A phenylalanine on a loop, beside a patch of helical leucines, was the most distinctive residue of this site on a bacterial HPt domain-containing protein. The starting binder, a 90-residue minibinder, met the site with its third helix.

Target sequence: MDFQALADNLGFDLEEFKELVELFVDTGTADLNSVFSAIEEKDADKATKAVHSLKGASGNLGFMEVHQIAKKMEIDARNNRLEEISEPAKLIREKLKAISDQLNG

Starting binder sequence: SLAEEFDELQEKFDEVYDEAKKDFTDELVDELKELNSKLEKVFAEYEKEIDDDDELDEEEKERQKKKLNRPKVIRAFRFKQVEQEAEKRQ

This is the structural model for those sequences.
């Protein structure tokens, strides 16, 4: 993933973009924790809110793989299909870790 | 002017946010929520002012709105953090 290219496309300098990426990883991880908690509690509304927030944030920075996964997850959560969102949530967790590793490397 | 009001509110939000990063107290969270609400209203009014300006062509209107979008995105991420910190306090 090319942070410089993403920053350029969105009109941010690289330092600003990296600060936003740090916030994205931190707040996105909290969203995922809420998703897993919502699955355990069988709370579709909580899951929907957390996924919606993650979808918006990923779209704002151009992390489109995360965005598309979250978009489908939101549909499933709204329809109370919580069994369908556990594996996509784990996939997003892996992608956030890769983004975080690139931020530090 | 709307531009001056926007700049003043944005500067205040950034100052309070920098303090809140040290400790997200209820008082600082509440202040950030109020400032964010004011900024959203002023941003909408400013964007409309640009759209309604007959002296700007469509390319220049888009250029000016793009300049406003950058601080809006930065604030959105910072405010998301604020909301998450508020939830921890219940």
């Amino acid at each position: 993933m090319d942070f410089q290219a993403l920053a350029d496309n969105l009109g941010f300098d690289l330092e600003e973009f990296k600060e936003l990426v740090e916030l994205f990883v931190d707040t996105g991880t909290a969203d995922l924790n809420s998703v897993f908690s919502a699955i355990e509690e069988k709370d579709a509304d909580k899951a929907t809110k957390a996924v919606h927030s993650l979808k918006g944030a990923s779209g704002n920075l151009g992390f489109m793989e995360v965005h598309q996964i979250a978009k489908k997850m939101e549909i499933d959560a709204r329809n109370n299909r919580l069994e369908e969102i556990s594996e996509p949530a784990k996939l997003i967790r892996e992608k956030l870790k890769a983004i975080s590793d690139q931020l530090n490397g | 002017s709307l531009a001056e009001e926007f700049d003043e509110l944005q500067e205040k939000f950034d100052e309070v946010y920098d303090e809140a990063k040290k400790d997200f107290t209820d008082e600082l969270v509440d202040e950030l929520k109020e400032l964010n609400s004011k900024l959203e209203k002023v941003f909408a009014e400013y964007e409309k002012e640009i759209d309604d300006d007959d002296e700007l062509d469509e390319e220049e209107k888009e250029r000016q709105k793009k300049k406003l979008n950058r601080p809006k995105v930065i604030r959105a991420f910072r405010f998301k953090q604020v909301e998450q910190e508020a939830e921890k306090r219940q």

All structures here were computed, and every effect on binding came from a calculated interface score rather than an experiment. Mutations were always in the binder, and each design was compared with the reference, meaning the best design up to that point.

## Design 1: R70I

R70I reduced predicted binding. On the binder's third helix, R70 had rested against target F12 and formed a salt bridge with target E16. Isoleucine has neither the reach nor the charge of arginine, which may explain the loss, but the mutant could not be placed reliably on the target.

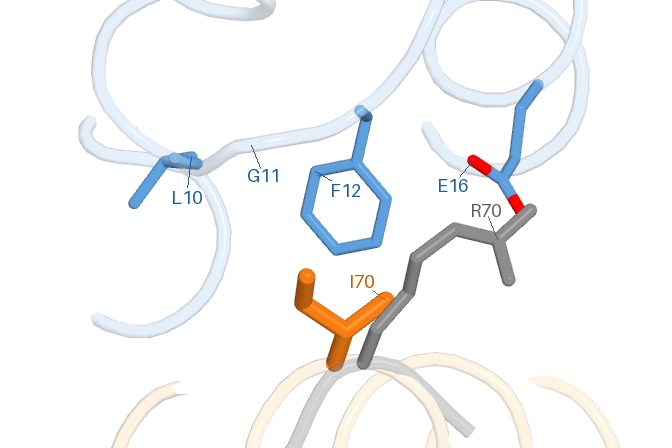
R70I near target L10, G11, F12 and E16, with the old side chain gray, the new one orange and target residues blue. Throughout, dashed lines are the polar contacts of just the one model drawn; some don't hold up in repeat predictions, and the text doesn't count them.

## Design 2: V73D

V73D was inferior by the score. One turn along the helix, binder V73 had also touched target F12. The new binding mode was uncertain, but a carboxylate is costly to strip of water, and an aromatic face probably offered it little in return.

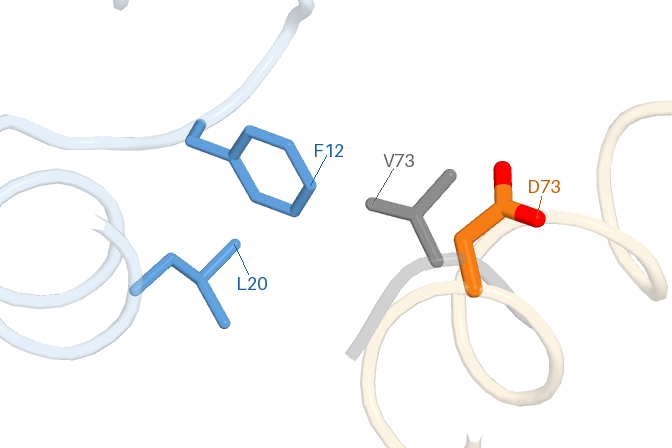
V73D with target F12 and L20.

## Design 3: I74E, K80Y, Q81R

Together, I74E, K80Y and Q81R reduced predicted binding. Binder I74 had covered target F12 and L20, and binder Q81 had touched target L23. Binder K80 had lain against target T27, forming a salt bridge to D31 and hydrogen bonds to the side chain and backbone of S53. The design put charges at nonpolar contacts and removed one from a polar site. No dependable pose emerged, and any of these changes could have been responsible.

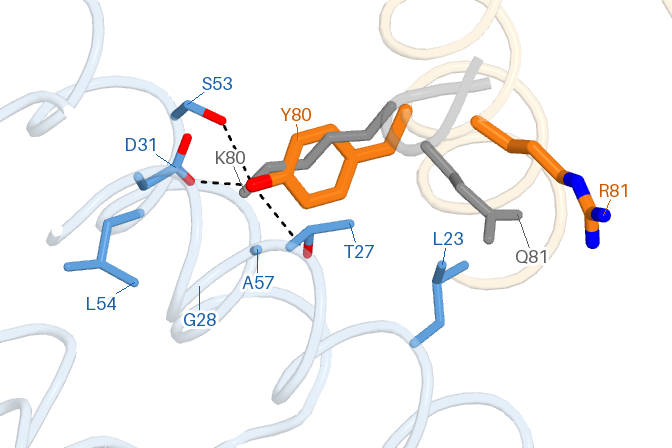
K80Y and Q81R among target L23, T27, D31, S53 and nearby residues.

## Design 4: V73P, K80E

The pair V73P and K80E was far inferior by the score. Proline at the contact with target F12 could have distorted the helix, while glutamate replaced the partner of target D31 with a like charge. Both explanations remained inferences, since the complex could not be modelled with confidence.

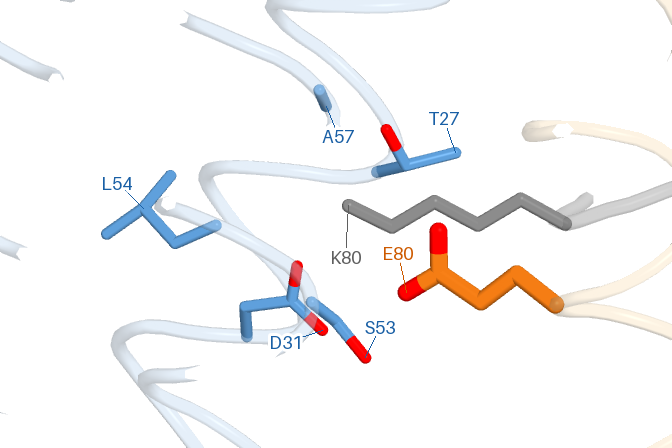
K80E with target T27, D31, S53, L54 and A57.

## Design 5: Q81Y

With Q81Y, predicted binding improved. The glutamine had touched only target L23, whereas the tyrosine also reached D26 and T27. A broad ring with a polar tip plausibly suited this boundary between nonpolar and polar surface. Binder R78 also gained a salt bridge with target E19. This design became the reference.

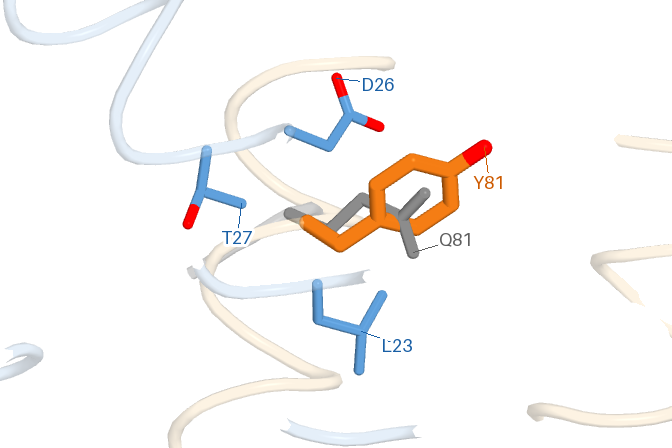
Q81Y against target L23, D26 and T27.

## Design 6: K21R, E55S

K21R with E55S was superior by the score. In the binder's first helix, K21 had made no lasting target contact, and the arginine only grazed target L23. Binder position 55, in a loop, had no stable contact before or after. The contacts did little to explain the gain, and both mutations were carried forward.

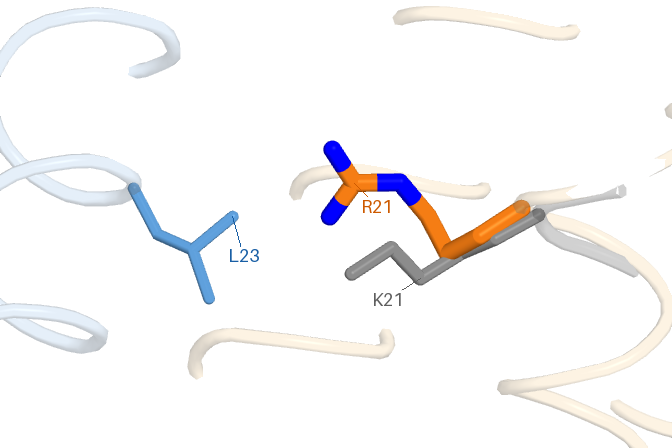
K21R near target L23.

## Design 7: F77E

Predicted binding was reduced by F77E. Binder F77 had sat at the center of the interface, against target L20, L23, F24, A57, N60 and L61. Glutamate kept only A57, and binder E85 now lay near the like charge of target D26. Giving up that hydrophobic coverage for a charged group was the likely cost.

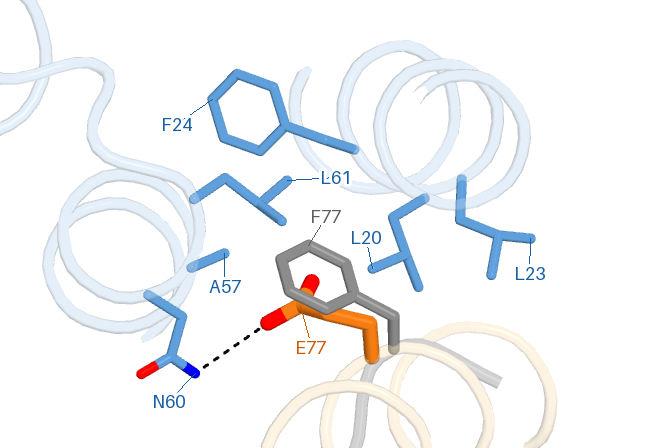
F77E amid target L20, L23, F24, A57, N60 and L61.

## Design 8: E11A, D23N, F77L, R78M

Combining E11A, D23N, F77L and R78M greatly reduced predicted binding. Binder positions 11 and 23 made no persistent target contact in either form. Leucine at 77 retained only target L20 and L61. Methionine at 78 lost the salt bridge to target E19 and merely brushed L23, while binder Y81 lost target D26. The changes at 77 and 78 were the likelier causes, but their shares could not be separated.

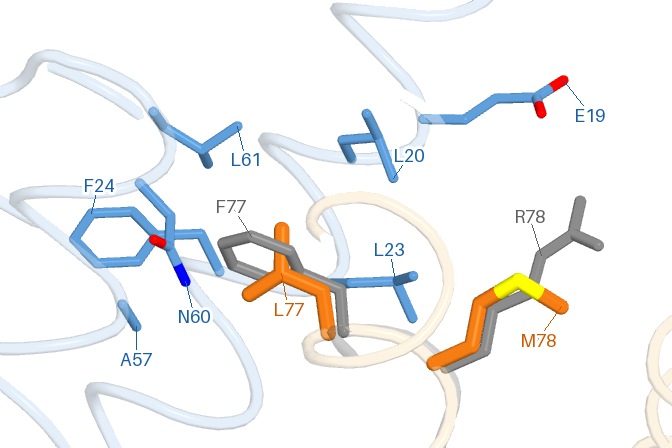
F77L and R78M with target E19, L20, L23, L61 and neighbors.

## Design 9: K66M

K66M left predicted binding essentially unchanged. At this early position in the third helix, neither lysine nor methionine held a contact with the target, so the added hydrophobicity apparently had nothing to act on. The reference kept K66.

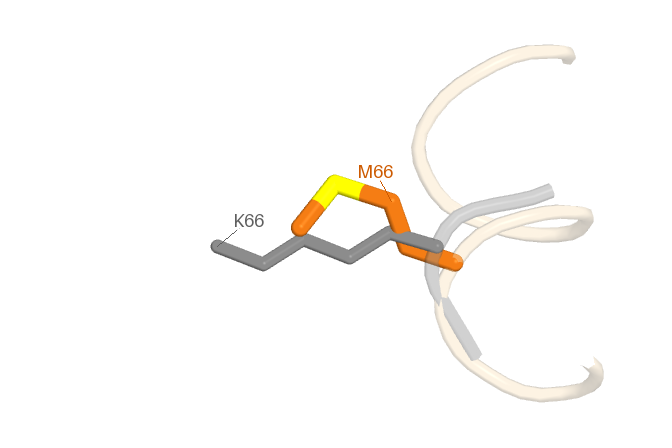
K66M, with no target residue close enough to be drawn.

## Design 10: F6M, D18R, I74T

F6M, D18R and I74T together improved predicted binding. Binder positions 6 and 18, in the first helix, had no regular target contact before or after. The smaller threonine at 74 kept target L20 but gave up F12. The contacts offered no clear reason for the gain, though they showed that this position could tolerate a small, partly polar side chain. All three mutations entered the reference.

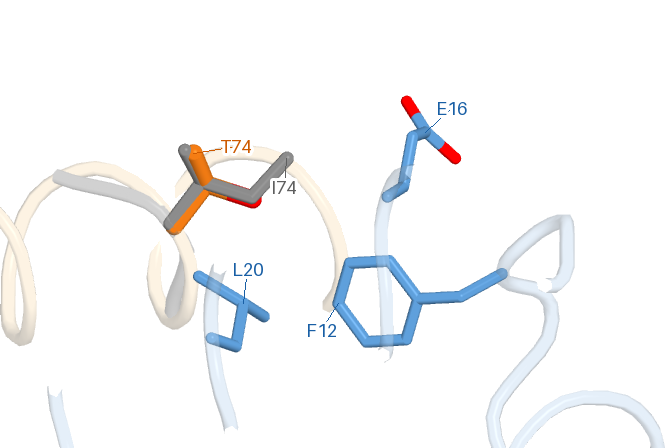
I74T with target F12, E16 and L20.

## Design 11: V73I, R78M

V73I plus R78M proved far inferior by the score. Isoleucine touched target F12 just as valine had. Methionine again traded the salt bridge with target E19 for a glancing contact with L23, and binder Y81 again lost target D26. The repeat of the pattern in design 8 pointed toward R78M, although it was never tested alone.

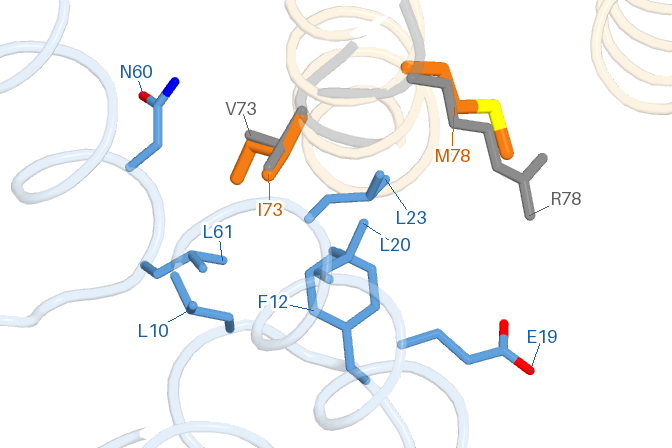
V73I and R78M with target F12, E19, L23 and surrounding residues.

## Design 12: E87A

Predicted binding was about the same with E87A. Near the end of the third helix, neither side chain engaged the target consistently, which fit the lack of effect. The mutation was not kept.

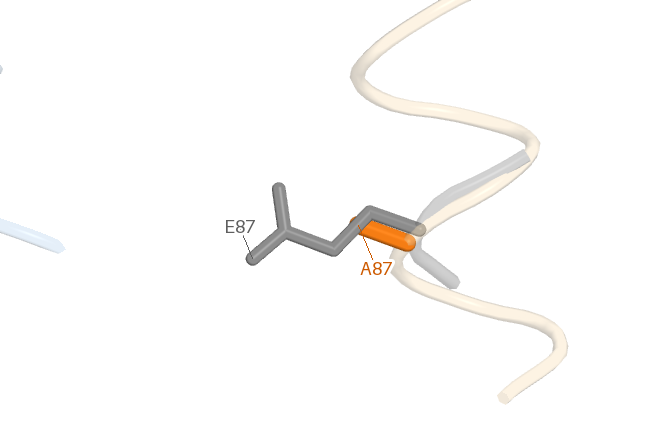
E87A, with no target residue near enough to show.

## Design 13: Y17S, R70G, K80I

A large reduction in predicted binding followed Y17S, R70G and K80I. Binder Y17 had only skimmed target E19 and L23. The other mutations removed the side chains that had held opposite ends of the site, R70 at target F12 and E16, and K80 at target D31 and S53. Losing both probably mattered most, but no trustworthy pose was available to confirm it.

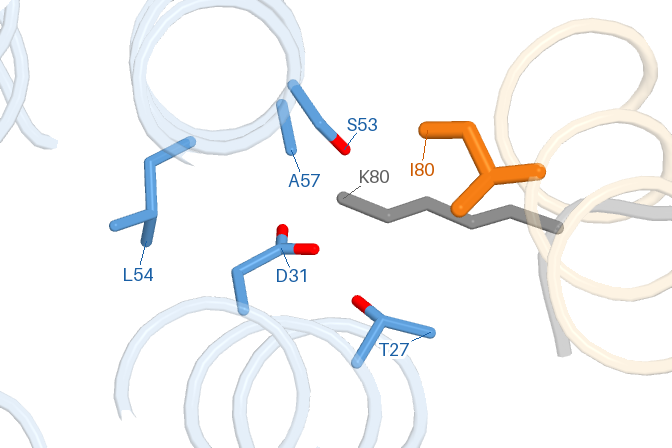
K80I with target T27, D31, S53, L54 and A57.

## Design 14: Y17H, R78Q, K88I

The set Y17H, R78Q and K88I was far inferior by the score. Binder Y17 and K88 had made only marginal contacts, the former with target E19 and L23 and the latter with target D26. Those disappeared along with the salt bridge from binder R78 to target E19, and binder Y81 lost target L23 and D26. One possibility was that the arginine helped seat the nearby tyrosine, though the other mutations could also have contributed.

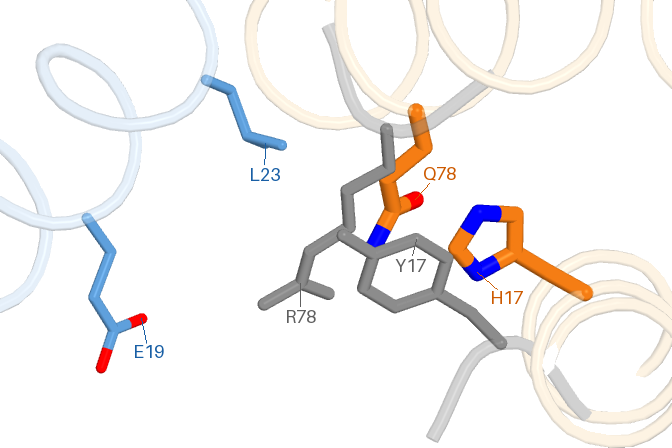
R78Q and Y17H near target E19 and L23.

## Design 15: P71G, V73I, F77I

P71G, V73I and F77I gave a design that was superior by the score. Binder position 71 made no sustained target contact, though removing a proline may have let the helix settle differently. Binder I73 touched target N60 as well as F12. Binder I77 kept target L20, L23, A57 and L61, giving up F24 and N60, so an aromatic ring was not required there.

Binder R70 gained target L10 but lost its salt bridge to E16, and binder Y81 lost target D26, so neither lost contact was indispensable. The presence of V73I here also strengthened the suspicion of R78M in design 11. No mutation could be credited individually, and all three were carried forward.

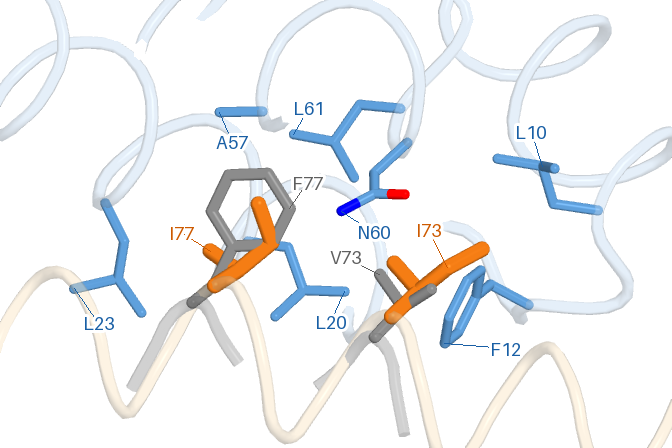
F77I and V73I with target F12, L20, L23, A57, N60, L61 and L10.

## Design 16: Y17F, E40L, L56D, K66M

Predicted binding improved with Y17F, E40L, L56D and K66M. Binder F17 lay against target L23, which the tyrosine had only grazed, and binder Y81 regained target D26. Binder positions 40, in the second helix, and 56, in a loop, had no steady partner on the target. Binder K66 had by then come to rest on target L10, whereas methionine only brushed N9, L10 and G11.

Better coverage of the nonpolar target L23 was a plausible explanation, especially as K66M alone had been neutral in an earlier background, but Y17F was not isolated. This design became the reference.

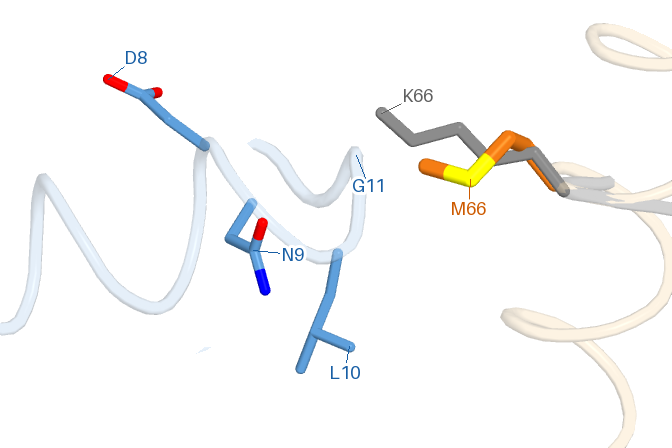
K66M beside target D8, N9, L10 and G11.

## Design 17: R21Y, R70H, Q84N

R21Y, R70H and Q84N reduced predicted binding. Binder R70 had stretched along target L10, G11 and F12, hydrogen bonding to the G11 backbone; histidine kept F12 and bonded to E16 instead. Binder Q84 had hydrogen bonded to target D31 and the T27 backbone, but the shorter asparagine only skimmed T27 and A30. Binder K80 also lost its bond to the target S53 backbone.

Binder Y21 made firmer contact with target L23, and binder R78 recovered a salt bridge to target E19 that had lapsed in the reference. These gains seemed insufficient to offset the shorter reach at both ends.

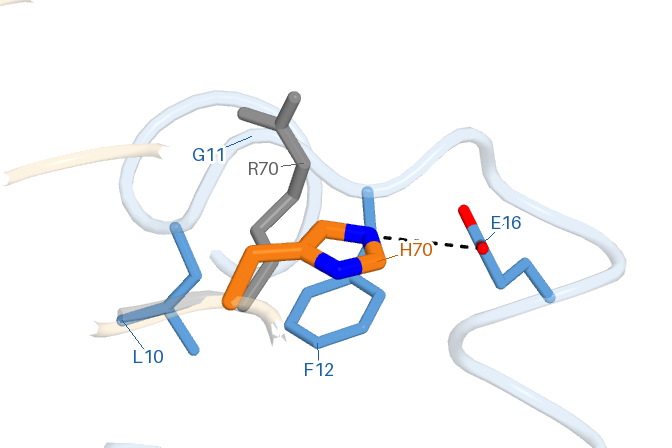
R70H with target L10, G11, F12 and E16.

## Design 18: I73L, R78P, Y81T

With I73L, R78P and Y81T, predicted binding was greatly reduced. The binder adopted a different pose, in which position 73 moved from target L10, F12 and N60 to L20, L23 and F24. Binder position 78 lost its light touch on target L23, and position 81 lost target L23, D26 and T27. A mid-helix proline and the missing tyrosine ring could each have undermined the original arrangement.

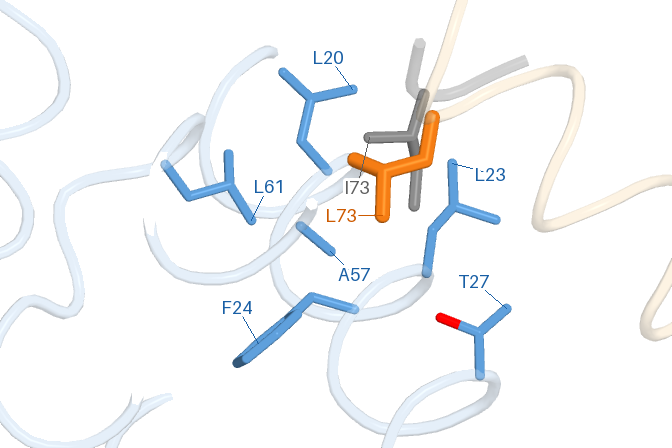
I73L with target L20, L23, F24, T27, A57 and L61, the old binder overlaid on the new pose.

## The best design and what the predictions favor

Design 16 was the best overall, far superior to the start by the score and with a confidently predicted interface. It carried F6M, Y17F, D18R, K21R, E40L, E55S, L56D, K66M, P71G, V73I, I74T, F77I and Q81Y.

Final binder sequence: SLAEEMDELQEKFDEVFREARKDFTDELVDELKELNSKLLKVFAEYEKEIDDDDSDDEEEKERQKMKLNRGKITRAIRFKYVEQEAEKRQ

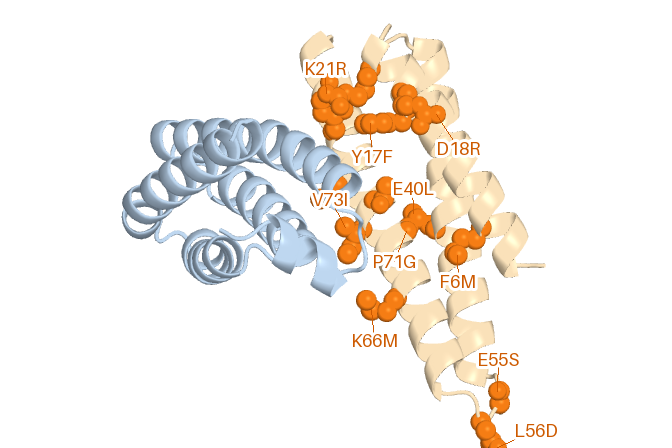
The final complex, with the target pale blue, the binder pale orange and side chains that differ from the start as orange spheres.

The predictions favored a helix with a hydrophobic middle and long polar side chains at either end. In the middle, binder I73 covered target L10, F12 and N60, and binder I77 covered target L20, L23, A57 and L61. Aromatic residues suited the edge, with binder Y81 across target L23, D26 and T27, and binder F17 on target L23. Of the retained mutations, only Q81Y showed a gain on its own.

At one end, the score favored binder R70 along the target loop from L10 to F12. At the other, the best designs kept binder K80 for target D31 and S53, and binder Q84 for target D31 and the T27 backbone. Arginine also appeared worth keeping at binder position 78: every design that replaced it fared far worse, although all carried other mutations and its salt bridge came and went.

The predictions argued against acidic residues at binder positions 73 and 77. With less certainty, because the mutations came in groups, they also argued against new prolines in the binding helix, shorter side chains at 81 and 84, and loss of the positive charge at 80.